The target is an AcrR family transcriptional regulator from Microlunatus, possibly a single domain of it. Its site is a helical surface where acidic side chains surround a small hydrophobic patch.

Target sequence: MMREAPPIRDRMLAAALTVLTTEGQAAVTARRLAAEAGVSTMAVYTHFGGMDGVWQEVLAEGCRRLVAGFDEVGVSADPVADVAAFGAVYVRAGLTDPELYRAMFADPRLSEITDVLADEALDRLVGAVGRCVGVRLDDLDEPAVTGVAYQFWILWHGAVSLALVGLLKPRQVRRTVTEGMIGLCTGHGDSPDRAARSVRRGLRGLADLA

The starting design is a 66-residue helical minibinder: MEYIDFVRRVLDWLAERDLSRRELARLLRALIRQVQRRFPDLTREEISRVYEMAREFAREYFAARA

The predicted pose of the binder on its target:
């Protein structure tokens, strides 16, 4: 017997995350979560306002994990490698938990809360790109910096998405992201040799995808 | 007013989270950016109201946890 059982709400959310990760979105139902937590299905309505509330919390957790991973990258003397390290965090997250990734980006149940948390991740990426501007990349105004951040995000999202449908194998993901980032950095004013070194350094967290 | 309802729903959700001062500040800034994206025609007075709602929320959030 546990000394102190977690609150019912926390048990149902943990069950939702586990069921999602191991069995997929279709398995995440009010009946399944209630069964896992040892309560009636009414508890889903009581604690979450229905399954939409459960999904809001699941997606928020996915976004929170991504933001935490970005925060762990930190700031180094090589700002291009820092941006590449964000890419490694992003790609690793998507390949490690494909079902959560699908729910975060392809699910029409995306909520206002998830948009706010996704904006926080974008804010980190914009900041990291901003540290490259005028140092490794061309001078850019603030809207243009945001545009470059989206270019990196699109590259990473596209690579993960294609991997999850079986069109890219892990080695191809690493190669495509590496070459795509070098091309983006070079296209925005970095030297090809420096970009290659910095990008490969920052993406070392994906070395085992080989 | 749709923007007030949006802000209240996000703040209600934040109230249920266990957040540090740093984490809350980041999320409130994200909320303000999302308000401006979703409601681009807000007046200066309406934007100022959103900032005041966020500030009062933060004050009460930490007072309740003192």
């Amino acid at each position: 017997m546990m000394r102190e059982a977690p609150p019912i709400r926390d048990r149902m959310l943990a069950a939702a995350l586990t069921v999602l990760t191991t069995e997929g979105q279709a398995a995440v139902t009010a009946r399944r979560l209630a069964a896992e937590a040892g309560v009636s299905t009414m508890a889903v309505y009581t604690h979450f306002g229905g399954m939409d509330g459960v999904w809001q919390e699941v997606l928020a957790e996915g976004c929170r994990r991504l933001v935490a991973g970005f925060d762990e990258v930190g700031v180094s003397a090589d700002p291009v490698a820092d941006v590449a390290a964000f890419g490694a965090v992003y790609v690793r997250a998507g390949l490690t938990d494909p079902e959560l990734y699908r729910a975060m980006f392809a699910d029409p149940r995306l909520s206002e809360i998830t948009d706010v948390l996704a904006d926080e991740a974008l804010d980190r990426l914009v900041g990291a790109v901003g540290r490259c501007v005028g140092v490794r990349l061309d001078d850019l105004d603030e809207p243009a910096v945001t545009g470059v951040a989206y270019q990196f995000w699109i590259l990473w999202h596209g690579a993960v998405s294609l991997a999850l449908v079986g069109l890219l194998k892990p080695r191809q993901v690493r190669r495509t992201v590496t070459e795509g980032m070098i091309g983006l950095c070079t296209g925005h004013g970095d030297s090809p040799d420096r970009a290659a070194r910095s990008v490969r350094r920052g993406l070392r967290g994906l070395a085992d995808l080989a | 007013m749709e923007y007030i309802d949006f802000v209240r729903r996000v703040l209600d959700w934040l109230a249920e989270r266990d957040l540090s001062r740093r984490e809350l500040a980041r999320l409130l800034r994200a909320l303000i950016r999302q308000v401006q994206r979703r409601f681009p025609d807000l007046t200066r007075e309406e934007i100022s109201r959103v900032y005041e709602m966020a500030r009062e929320f933060a004050r009460e959030y930490f007072a309740a946890r003192a």

The patch comprises target Ile113, Val116 and Leu117, bordered by Glu57, Glu112, Asp115, Asp119, Glu120 and Asp123. The binder faces it with helices 1 and 2. All structures and binding changes here are computed predictions, not measurements.

## Variant 1: Q34A+S48D

Binder Gln34, in helix 2, lies against target Asp115, Val116 and Asp119 and hydrogen-bonds to Asp119; Ser48, in helix 3, makes no lasting contact. With Q34A+S48D, predicted association is favored over the starting design, and both mutations are kept.

Ala34 touches Val116, while binder Arg37 gains packing against Asp119 and a hydrogen bond to the Asp115 backbone. A smaller neighbor may let the arginine settle closer, though neither mutation is tested alone.

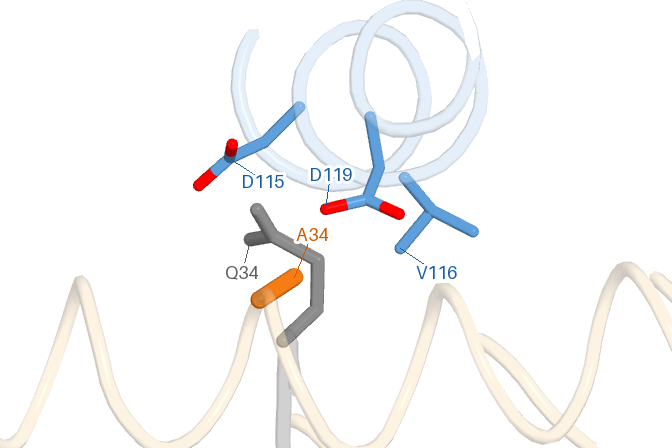
Q34A, with the old side chain in gray, the new one in orange, and target Asp115, Val116 and Asp119 in blue. The close-ups each come from a single predicted structure, whose polar contacts are dashed; some don't hold up in repeat predictions, and the text doesn't count them.

## Variant 2: A30S

Binder Ala30, in helix 2, rests against target Val116 and Asp119. The change to serine makes the modelled hold on the target much tighter, and A30S carries forward.

Ser30 hydrogen-bonds to Asp119, although binder Arg37 loses its backbone hydrogen bond. The hydroxyl probably suits this spot because it gives the carboxylate a partner while adding little bulk.

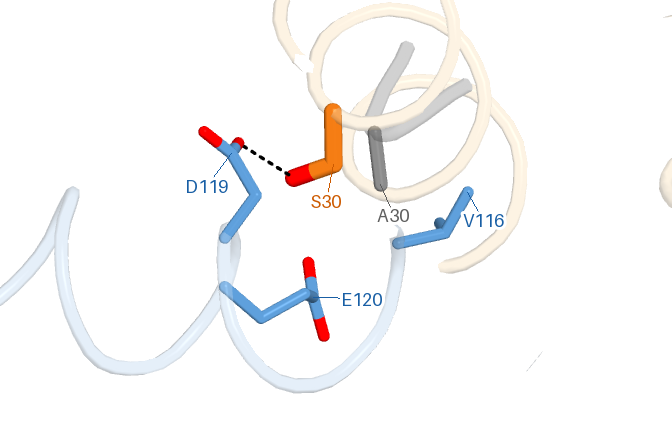
A30S beside target Val116, Asp119 and Glu120.

## Variant 3: A34P

Binder Ala34 now touches target Asp115 and Val116. In simulations of the complex, the A34P variant binds far less favorably than the best design so far, so alanine stays.

Pro34 keeps those contacts and reaches Asp119, but binder Ser30 loses its hydrogen bond, and binder Leu31 and Arg33 lose packing against Val116 and Asp123, respectively. Proline lacks a backbone amide hydrogen and likely distorts helix 2.

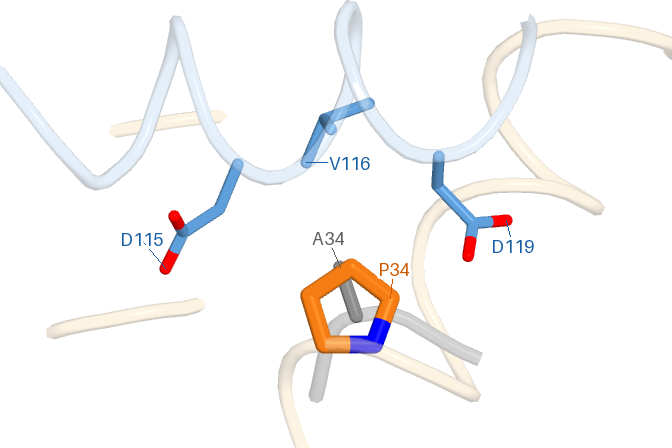
A34P beside target Asp115, Val116 and Asp119.

## Variant 4: L31V+R33H

In binder helix 2, Leu31 touches target Val116, and Arg33 forms salt bridges with Asp119 and Asp123. Predicted affinity following L31V+R33H turns out lower, and the pair is dropped.

Val31 still touches Val116, and His33 hydrogen-bonds to Asp119, but the salt bridges from position 33 disappear. A shorter, mostly neutral histidine plausibly serves these aspartates less well, though the valine may share the cost.

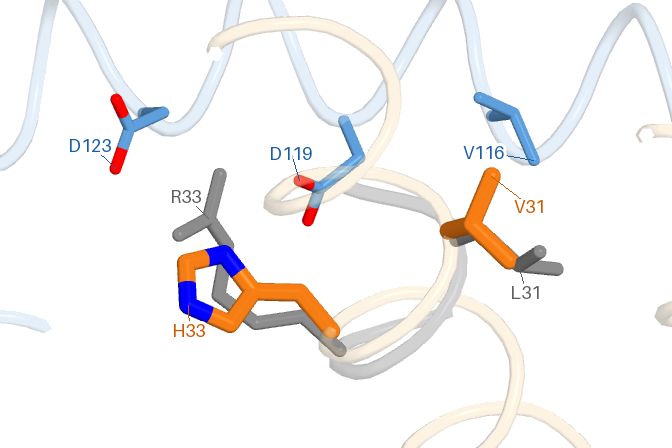
L31V+R33H near target Val116, Asp119 and Asp123.

## Variant 5: F6L

Binder Phe6, in helix 1, lies against target Glu112 and Asp115. In the model, F6L renders the binder much less sticky toward the target, and it is not kept.

Leu6 reaches only Glu112, and binder Arg9 stops packing against that glutamate. Leucine seems to give up the ring's coverage without offering a polar interaction in return.

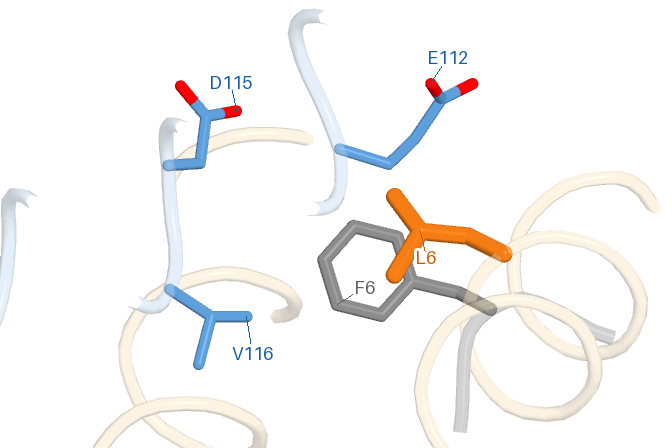
F6L near target Glu112, Asp115 and Val116.

## Variant 6: L27N

Binder Leu27, in helix 2, contacts target Glu120. For the binder carrying L27N, computed association is strongly disfavored relative to the best design so far, so leucine stays.

The variant cannot be placed reliably, leaving no contacts to explain the result. Asparagine may cost both nonpolar packing and helix stability.

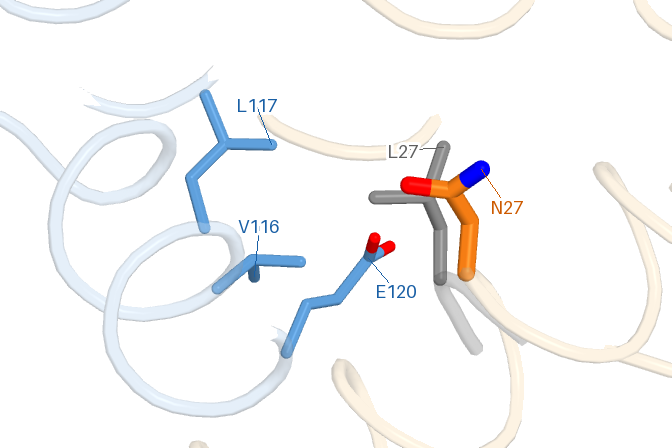
L27N with target Val116, Leu117 and Glu120.

## Variant 7: S30N

Binder Ser30 touches and hydrogen-bonds to target Asp119. Changing it to asparagine leaves the predicted hold much looser, and serine is retained.

Asn30 lies against Val116 and Asp119 but hydrogen-bonds to Glu120 instead. Binder Arg33 loses its salt bridge to Asp119 and its packing against Asp119 and Asp123. The larger amide probably disturbs this network, suggesting that polarity alone is not enough.

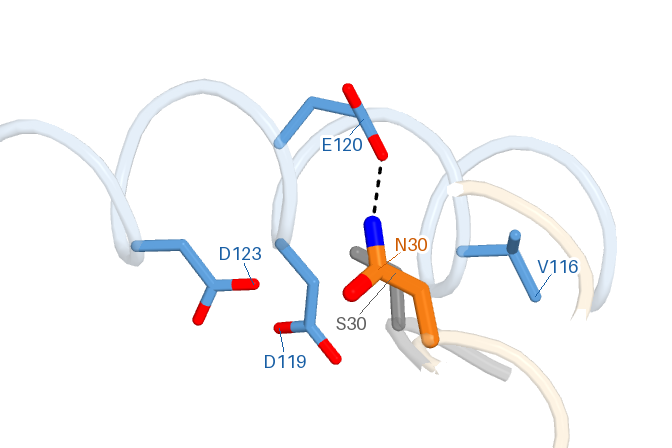
S30N among target Val116, Asp119, Glu120 and Asp123.

## Variant 8: F6L+R9V

In binder helix 1, Phe6 touches target Glu112 and Asp115, while Arg9 forms a salt bridge with Glu112. In simulations, F6L+R9V binds far less favorably than the best design so far and is set aside.

No dependable binding arrangement emerges. Valine cannot form the salt bridge, but F6L is already costly alone, so the share due to R9V is unknown.

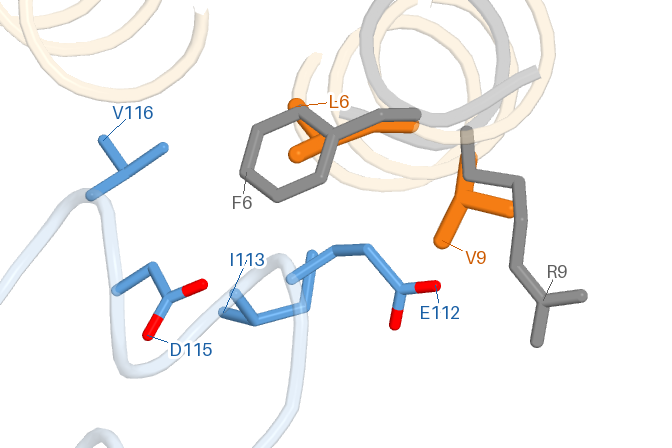
F6L+R9V with target Glu112, Ile113, Asp115 and Val116.

## Variant 9: R9E+V10A

Binder Arg9 pairs with target Glu112, and its neighbor Val10 sits against Glu112, Ile113 and Val116. Computed affinity following R9E+V10A turns out much lower, and neither mutation is kept.

The binder's placement is uncertain. Glutamate could repel Glu112 and alanine could leave the hydrophobic patch underfilled, but these effects cannot be separated.

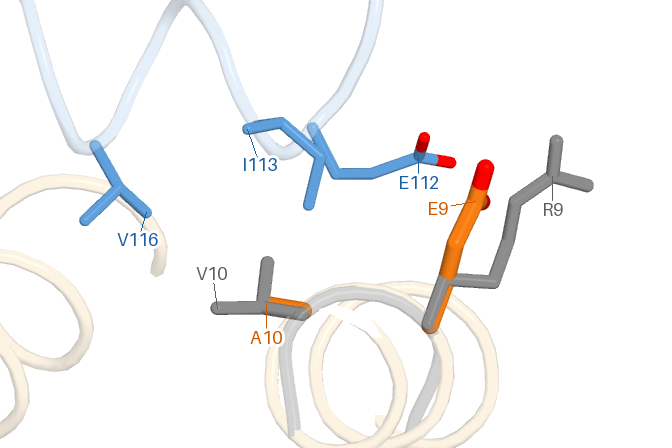
R9E+V10A laid onto the earlier design's pose, with target Glu112, Ile113 and Val116.

## Variant 10: W13F+R37L

Binder Trp13, in helix 1, hydrogen-bonds to target Glu57 and touches Ile113; binder Arg37, in helix 2, forms a salt bridge with Asp119. W13F+R37L is predicted to make the binder far less sticky and is discarded.

The modelled complex is too uncertain to yield contacts. Phenylalanine lacks the indole's hydrogen-bond donor and leucine lacks a charge, so either loss could matter.

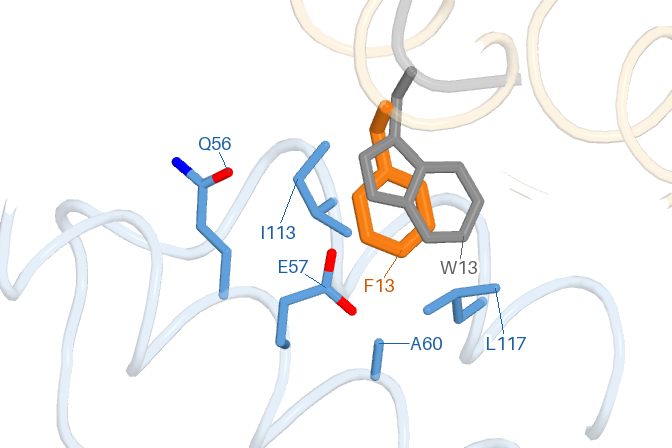
W13F with target Gln56, Glu57, Ala60, Ile113 and Leu117.

## Variant 11: R33M

Binder Arg33 lies along target Asp119 and Asp123, pairing with their charges. With R33M, modelled association is strongly disfavored relative to the best design so far, so arginine stays.

Met33 only grazes Asp119. Binder Arg29 picks up a salt bridge to Asp123, apparently without making up the loss. Because methionine is also long and flexible, the charged tip is probably what counts here.

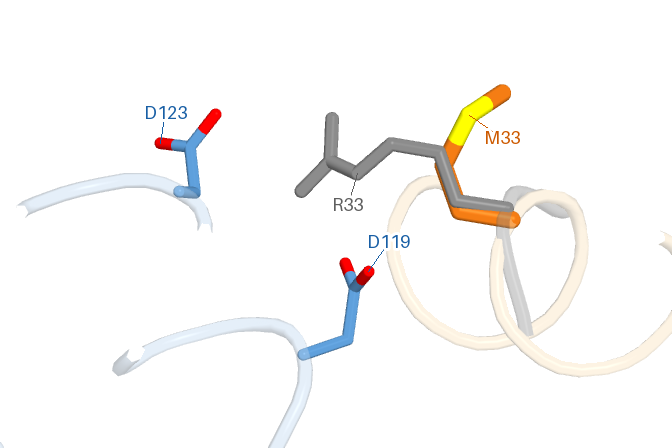
R33M beside target Asp119 and Asp123.

## Variant 12: W13Y+S30A

Binder Trp13 and Ser30 hydrogen-bond to target Glu57 and Asp119, respectively. The effect of W13Y+S30A is a much looser predicted hold, and the pair is dropped.

Tyr13 contacts target Gln56, Ile113 and Leu117, and Ala30 contacts Val116 and Asp119, but neither keeps the hydrogen bond. Binder Arg9 and Val10 lose packing while Arg37 and Arg38 gain contacts, suggesting a shifted pose. Undoing A30S could explain much of the decline, so tyrosine's own effect remains open.

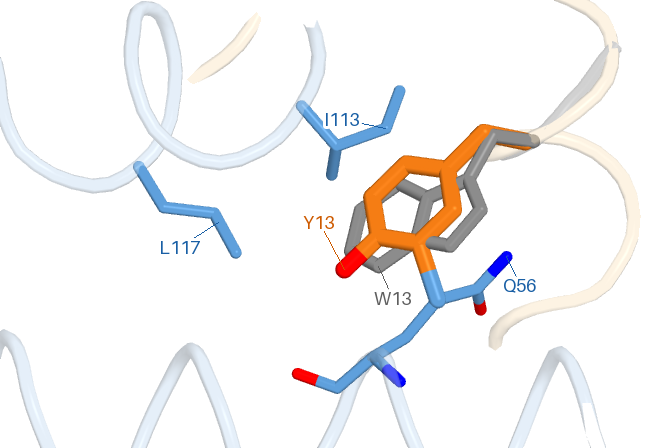
W13Y with the old binder laid onto the new pose, near target Gln56, Ile113 and Leu117.

## Variant 13: V10L+S30V

Binder Val10 meets target Glu112, Ile113 and Val116, while Ser30 hydrogen-bonds to Asp119. The simulated V10L+S30V variant binds far less favorably than the best design so far and is not adopted.

No trustworthy pose results. Both mutations add bulk and S30V removes the hydroxyl, so crowding or lost hydrogen bonding may be responsible.

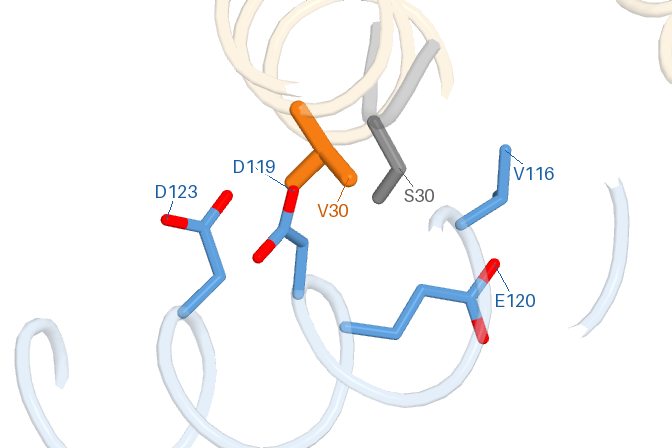
S30V among target Val116, Asp119, Glu120 and Asp123.

## Variant 14: F6K+V35L

Binder Phe6 rests against target Glu112 and Asp115; Val35, in helix 2, has no persistent target contact. Predicted affinity following F6K+V35L turns out higher, and both mutations carry forward.

Lys6 lies against Glu112 and forms a salt bridge with it. Binder Ser30 adds a hydrogen bond to Glu120, while Val10 loses touch with Ile113. Unlike leucine, lysine may repay the lost ring with complementary charge. Leu35 still makes no steady target contact, but could contribute indirectly.

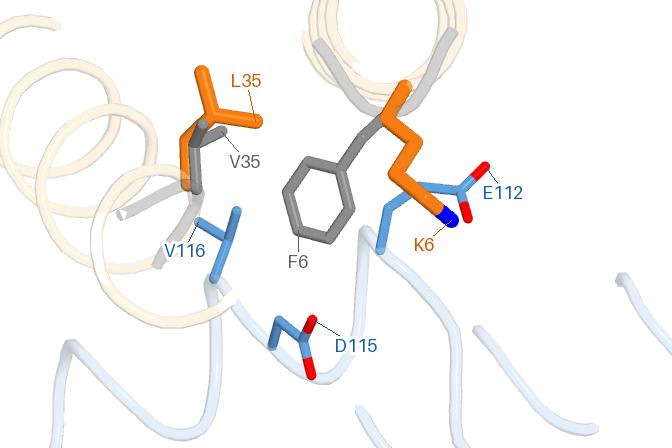
F6K+V35L with target Glu112, Asp115 and Val116.

## Variant 15: K6R+R33V

Binder Lys6 pairs with target Glu112, and Arg33 with Asp119 and Asp123. In the model, K6R+R33V renders the binder much less sticky, and neither mutation is kept.

Arg6 still touches Glu112 but moves its salt bridge to Asp115, while Val33 merely rests against Asp119. Given R33M, the lost charge at position 33 is the likelier cause, although K6R is not tested alone.

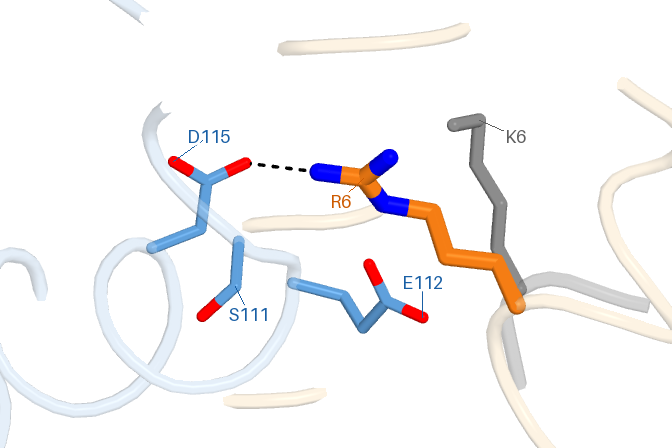
K6R near target Ser111, Glu112 and Asp115.

## What the predictions favor

The best design overall is variant 14, carrying F6K+A30S+Q34A+V35L+S48D. It is predicted to bind far better than the start, with a confidently modelled interface.

Final sequence: MEYIDKVRRVLDWLAERDLSRRELARLLRSLIRALQRRFPDLTREEIDRVYEMAREFAREYFAARA

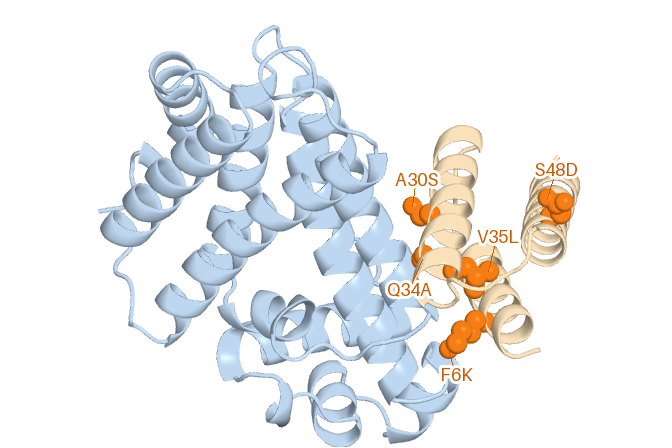
The final complex, with the target pale blue, the binder pale orange, and side chains that differ from the start as orange spheres.

The predictions favor positive charges facing the target's acidic rim. The clearest case is binder Arg33 against Asp119 and Asp123. Binder Lys6 and Arg9 pair with Glu112, Arg37 with Asp119, Arg38 with Asp115 and Arg17 with Glu57, though none of these is tested alone. Not every charge is well matched: binder Arg17 and Arg26 sit near target Arg9 and Arg124, respectively.

Where helix 2 runs along the target, small side chains are favored: serine at position 30 to hydrogen-bond with Asp119 and Glu120, and alanine at 34. Binder Val10 and Leu31 cover Val116, Leu27 rests against Glu120, and Trp13 covers Ile113 and Leu117 while hydrogen-bonding to Glu57.

The predictions argue against proline at 34, asparagine at 27 or 30, leucine at 6 and an uncharged residue at 33. Replacements at 9, 10, 13, 31 and 37 appear only in unfavorable pairs, so keeping those residues is the cautious choice.